# A nanobody against the R subunit of a type I restriction enzyme

The starting design is a nanobody that rests all three binding loops on a mostly helical patch of its target, the R subunit of a type I restriction enzyme (possibly a single domain of it).

Target: MQAEKELAVALQEKTPQAALTELFLELKTDQTPAVVERIVADIDAIVRVVRFPGWQQSNQGEREVQKNLRKALLKYKLHKDQLLFDRAYGYIKEYY

Starting binder: EVQLVESGGGLVQPGGSLTLSCAASGSTFIFDGMAWYRQAPGKKRELVAGIYGSLSPDYMDSVKGRFTISRDNAKNSVYLQMNSLRAEDTAVYYCTAVYIPDDSVDVLEYWGQGTLVTVSS

Co-folded model of the target and the binder:
Amino acid sequence: MQAEKELAVALQEKTPQAALTELFLELKTDQTPAVVERIVADIDAIVRVVRFPGWQQSNQGEREVQKNLRKALLKYKLHKDQLLFDRAYGYIKEYY
Amino acid sequence: EVQLVESGGGLVQPGGSLTLSCAASGSTFIFDGMAWYRQAPGKKRELVAGIYGSLSPDYMDSVKGRFTISRDNAKNSVYLQMNSLRAEDTAVYYCTAVYIPDDSVDVLEYWGQGTLVTVSS
């Protein structure tokens, strides 16, 4: 891995919102890009309120983030899609 | 047992205002979402407004700018302020509440019995 490759990887590094956007676009058979943008924005907003440093290693922290992810999905009637929930939560653990 | 009780419906002239209230009892938890639906005779039930924690409230297009949803967690209550009422707002209005258990994908959904709003000259 040389300096040029490291720079290219850094420039392509995903923000949490970009990662979630890619996920919802991949799974968006019945959602428009505009709706996906709103879903991601709402998830980002609610996760930022409840997360804290080290939350991924705390049972209480994980439960709080999971519940709030489901709450954000509830607004869009996506809260019962377990595959979507599991995938979105995995991304949130990685990027938040 | 969770019960939702609506109040504030009635007869009002076009252009008038009403405040609908919904009080929840029997709950030891804060609901994850609360909403107002309405159903006019012969029509499908439709979402009027919803409030989901700290997220921006959602409104159907025809009521934006006229209706405002709010909630008071301390009173376990949700409200719908309805201004500039029109004849087409005539319907039975239902309060709803949703709770998402921490370890379950199942969603507990509760409905009130409804309160009638009539907008007529």

Numbering is sequential along each chain, with no antibody scheme applied. The binder's D32, in CDR1, forms salt bridges with target K67 and K71. CDR2 gathers around target K75, while CDR3 lies along target K67, R70, K71 and L74.

Every structure and binding verdict here comes from calculation, not experiment. Each variant is made from the template, meaning the best design so far, and mutations are always in the binder.

## The patch around target L74 and its surroundings

Problem: V98 in CDR3 packs against target L74. What does V98I do?

Solution: Predicted binding is reduced, and no reliable pose emerges. The extra carbon may crowd a snug contact.

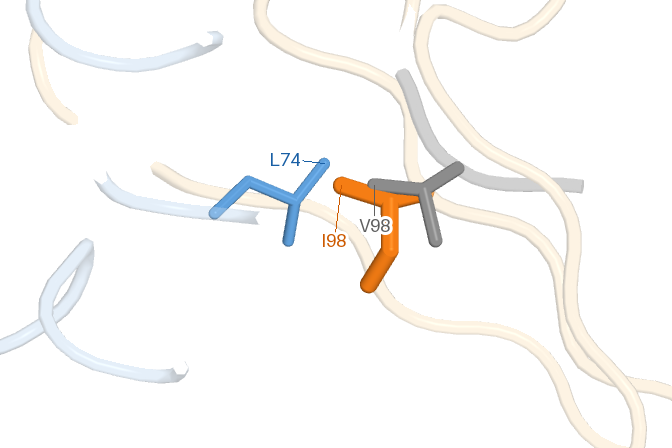
V98I beside target L74, with the old side chain gray, the new one orange and the target blue. Dashes in these pictures mark polar contacts in a single prediction; only those that persist from model to model count as bonds in the text.

Problem: L55 contacts target D42, I46, A72 and K75, and V98 meets L74. S56 and I100 make backbone hydrogen bonds to target K75 and K67, respectively. What about L55I, S56W, V98Y and I100V together?

Solution: The calculation disfavors the set and cannot place it confidently. The new aromatic rings may be too bulky, though no mutation is isolated.

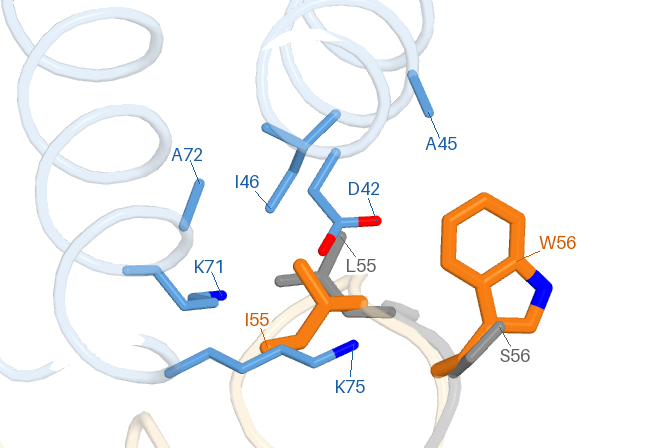
L55I and S56W near target D42, I46, A72 and K75.

Problem: I30 in CDR1 has no consistent target contact. Does I30S matter?

Solution: Predicted binding is essentially unchanged, so the template stays. Serine makes no lasting contact either, which probably explains the indifference.

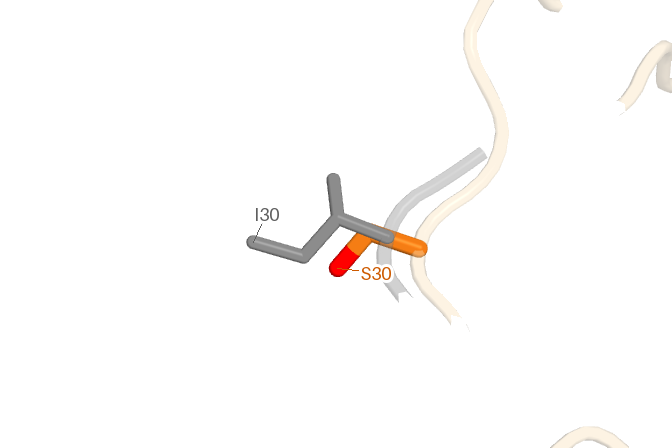
I30S, with no target residue close enough to show.

## CDR3 along target K67 and R70

Problem: Besides its backbone bond to target K67, I100 leans on R70 and K71. How does I100Y fare?

Solution: It underperforms in silico, with no dependable pose. Arginine and lysine have long, greasy stems, and isoleucine may fit against them better than a broad ring does.

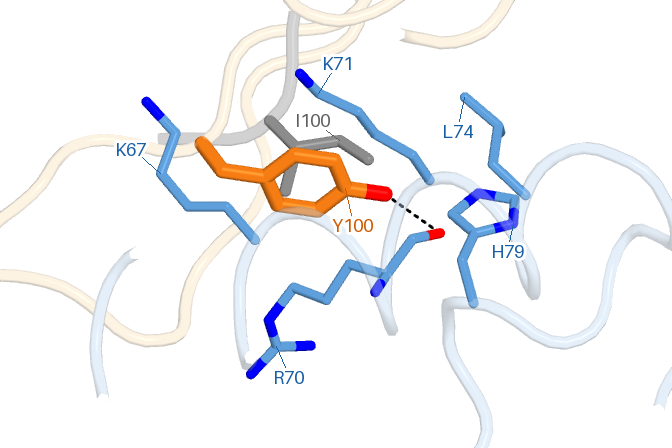
I100Y among target K67, R70, K71 and L74.

Problem: V105 rests on target R70, S104 grazes it, and S54 and L108 lack stable contacts. What follows from S54G, S104T, V105L and L108T?

Solution: Predicted binding is improved, and all four enter the template. L105 packs against target Q66 and K67 and makes a backbone hydrogen bond to R70, while the other new residues hold no steady contact. Elsewhere, binder G53 and S56 gain hydrogen bonds to target K71 and K75, respectively, and binder V107 reaches target R70, though binder D32 loses target K71. Leucine's longer reach is a plausible cause, but the credit belongs to the group.

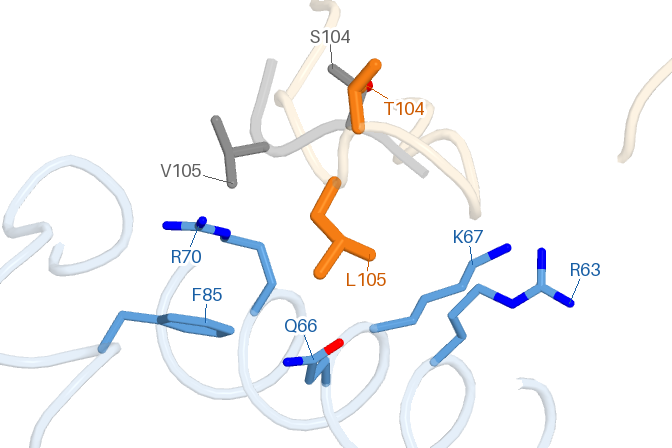
V105L and S104T near target Q66, K67 and R70.

## Loop positions near target K75 and K67

Problem: P57 in CDR2 only brushes target K75. What happens with P57W?

Solution: Predicted binding is far weaker, and the pose is uncertain. Proline may hold the loop in shape, or tryptophan may simply lack room.

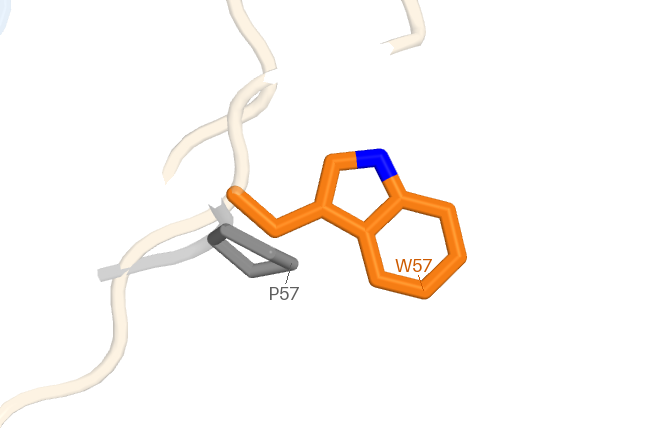
P57W, with no target residue close enough to show.

Problem: I100 now packs against target K67, R70 and K71. What is the effect of I100N?

Solution: The calculation strongly disfavors it and finds no convincing pose. Asparagine is similar in size but polar, suggesting that hydrophobic packing matters here.

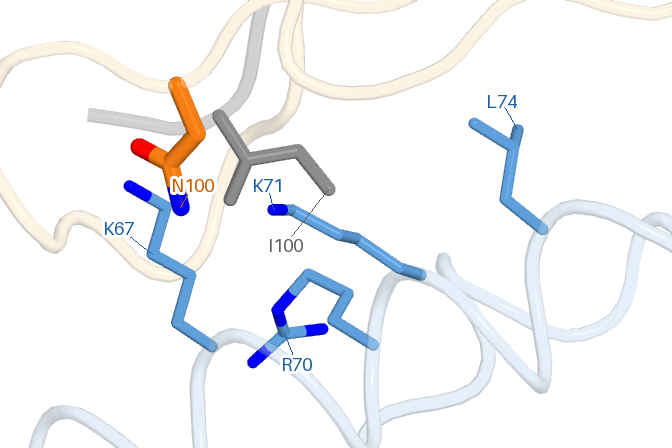
I100N beside target K67, R70 and K71.

Problem: P101 in CDR3 makes no persistent target contact. Does P101D change anything?

Solution: It is predicted to strengthen binding and joins the template. D101 has no steady partner either, so contacts do not explain the gain. A negative charge may suit this lysine- and arginine-rich surface from a distance, or the loop may relax without proline.

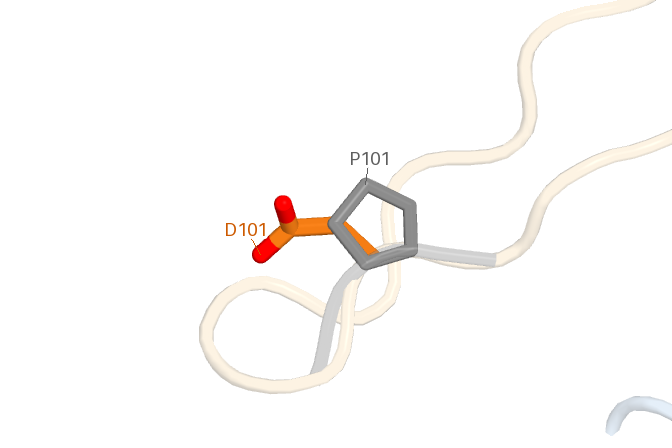
P101D, with no target residue close enough to show.

## CDR2 and CDR3 across the helix

Problem: Y52 lies against target L74 and K75, and G53 makes a backbone hydrogen bond to K71. L55 sits by target I46 and A72, and V98 by L74. How do Y52F, G53L, L55M and V98I perform?

Solution: They underperform badly in silico, leaving no trustworthy pose. V98I was already unfavorable alone, and a side chain at position 53 may obstruct the backbone's approach.

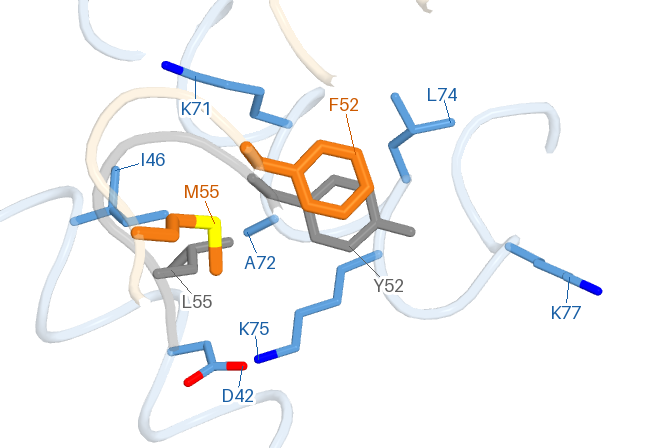
L55M and Y52F near target I46, L74 and K75.

Problem: G53 bonds to target K71 and Y99 skims K67. I100 covers target K67, R70 and K71, while L105 touches Q66, K67, R70 and F85. What comes of G53W, Y99E, I100D and L105Y?

Solution: Predicted binding is sharply reduced, with no settled placement. Acids might seem suited to a basic target, but lost hydrophobic packing and added bulk probably outweigh any attraction.

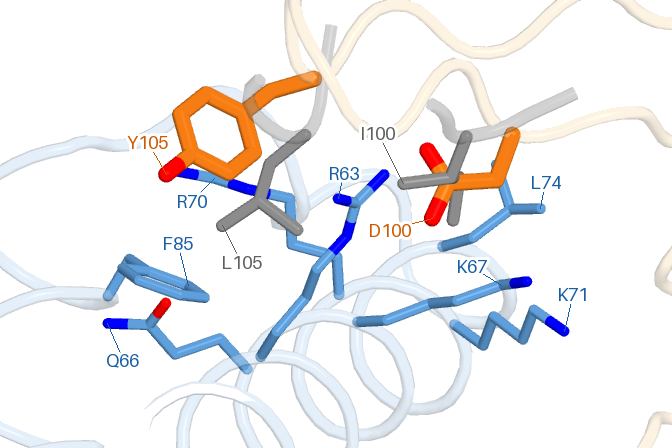
L105Y and I100D near target Q66, K67, R70 and F85.

Problem: G33 has no regular contact, whereas Y52 and L55 flank target K75 and L105 reaches target Q66 and F85. What about G33E, Y52F, L55M and L105G?

Solution: This combination is heavily disfavored by the calculation, and its pose is unresolved. Stripping away the L105 side chain is one possible cause among several.

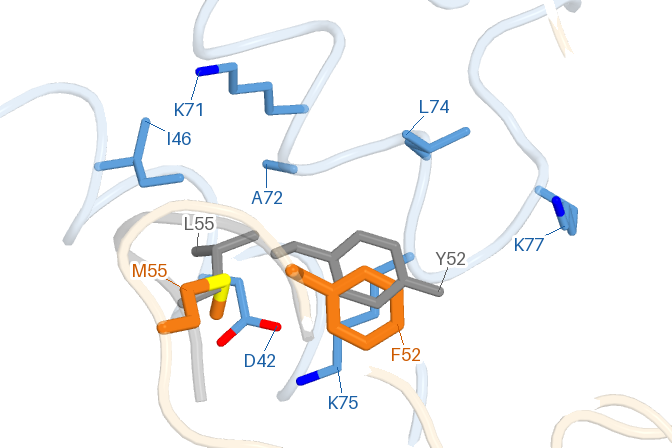
L55M and Y52F with target D42, I46, L74 and K75.

Problem: Y52 presses its ring against target L74 and K75. What does Y52K alone do?

Solution: It is predicted to weaken binding greatly, and no reliable pose remains. Losing the ring and placing a positive charge near target lysines could both contribute.

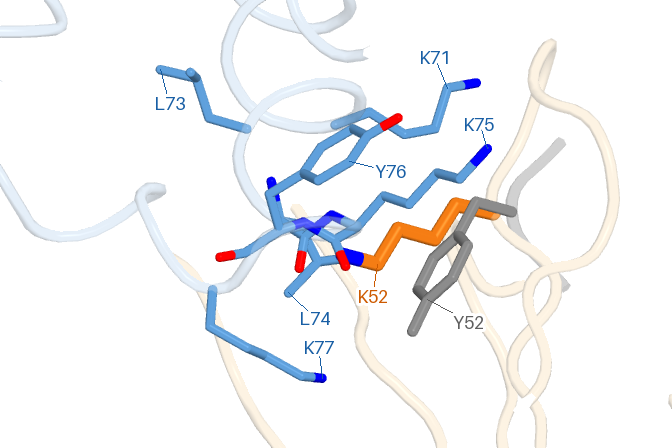
Y52K near target K71, L74, K75 and K77.

## From target R63 to L74

Problem: D103 makes a backbone hydrogen bond to target R63. How does D103N compare?

Solution: Predicted binding is about the same, and the template keeps aspartate. Asparagine preserves the bond, so the charge here seems dispensable.

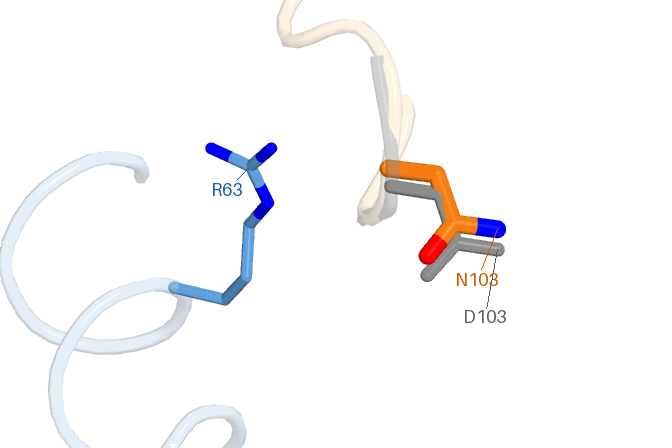
D103N beside target R63.

Problem: V98 still rests against target L74. What does V98A bring?

Solution: It outperforms the template in silico and is carried forward. Alanine retains the contact with target L74. Taken with V98I, this suggests a tight space better suited to a small side chain.

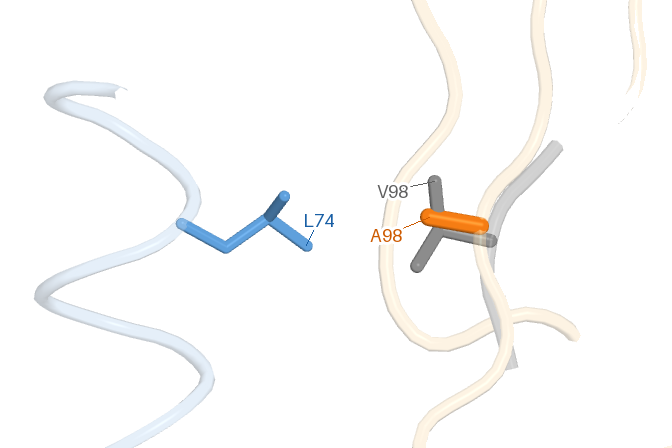
V98A beside target L74.

## The loops facing target I46, K67 and L74

Problem: A98 contacts target L74, G54 and Y99 lightly touch target I46 and K67, respectively, and I30 has no steady partner. What results from I30S, G54P, A98G and Y99F?

Solution: Predicted binding is weaker. P54 packs against target I46 and V49, but G98 scarcely reaches L74, and S30 and F99 have no stable contacts. Binder D32 and D58 gain salt bridges to target K71 and K75, and binder V107 meets target L74. Meanwhile, binder Y52 and G53 lose hydrogen bonds to target K77 and K71, and binder L55 leaves target A72. The losses apparently outweigh the gains, though no single mutation can be blamed.

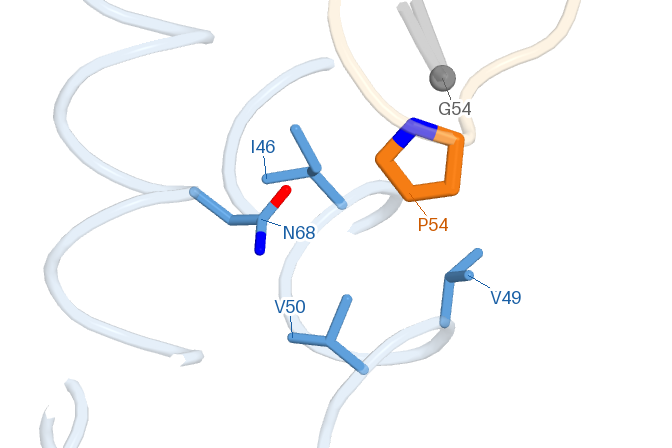
G54P near target I46 and V49.

Problem: I100 retains its packing on target K67, R70 and K71 and its backbone bond to K67. How does I100P fare?

Solution: Predicted binding is much reduced, without a credible pose. Proline constrains the backbone and lacks an amide hydrogen, so it could upset both bonding and packing.

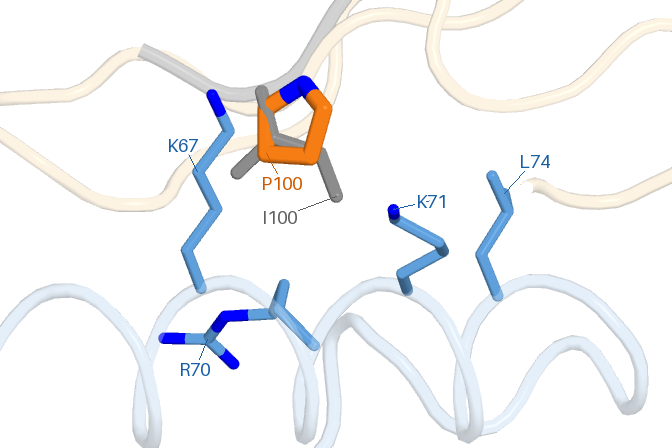
I100P among target K67, R70 and K71.

Problem: Y52 touches target L74 and K75 and hydrogen-bonds to K77. G54 grazes target I46, A98 meets target L74, and L105 contacts target Q66, K67, R70 and F85. What do Y52F, G54S, A98I and L105G do?

Solution: The calculation disfavors them by a wide margin and yields no clear pose. Phenylalanine lacks tyrosine's hydroxyl, isoleucine may crowd target L74, and glycine cannot replace leucine's packing, but their shares are unknown.

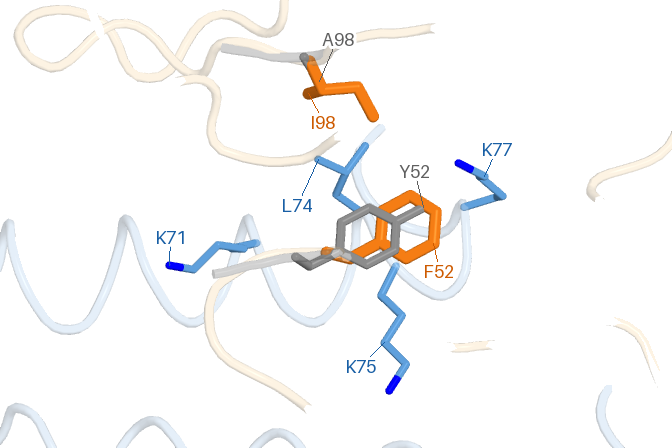
Y52F and A98I near target L74, K75 and K77.

## The whole interface

The best design carries S54G, V98A, P101D, S104T, V105L and L108T. Its predicted binding is far stronger than the starting design's, and its interface is modelled with moderate confidence.

Final binder: EVQLVESGGGLVQPGGSLTLSCAASGSTFIFDGMAWYRQAPGKKRELVAGIYGGLSPDYMDSVKGRFTISRDNAKNSVYLQMNSLRAEDTAVYYCTAAYIDDDTLDVTEYWGQGTLVTVSS

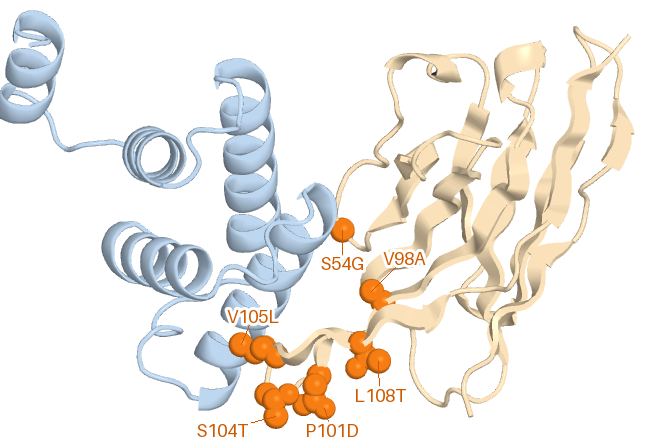
The final complex, with the target pale blue, the binder pale orange and side chains that differ from the start as orange spheres.

The predictions favor a binder that lays aliphatic side chains along this target's basic helix. Binder I100 covers target K67, R70 and K71, and L105 reaches target Q66 and F85, although that leucine was only tested alongside other mutations. Against target L74, binder position 98 does best with alanine.

In CDR2, the favored design keeps the Y52 ring on target L74 and K75, a compact G53 at target K71, and hydrophobic L55 by target I46 and A72. Polar contacts surround this packing: binder D32 and D102 pair with target K67, and binder Y37 and Y52 hydrogen-bond to target K77. Aspartate is also favored at binder position 101, despite having no steady contact.

The calculations argue against tyrosine, asparagine or proline at binder position 100, extra bulk at 98, lysine at 52 and tryptophan at 57. Enlarging G53 or replacing L55 or L105 also looks risky, though that evidence comes only from combined mutations.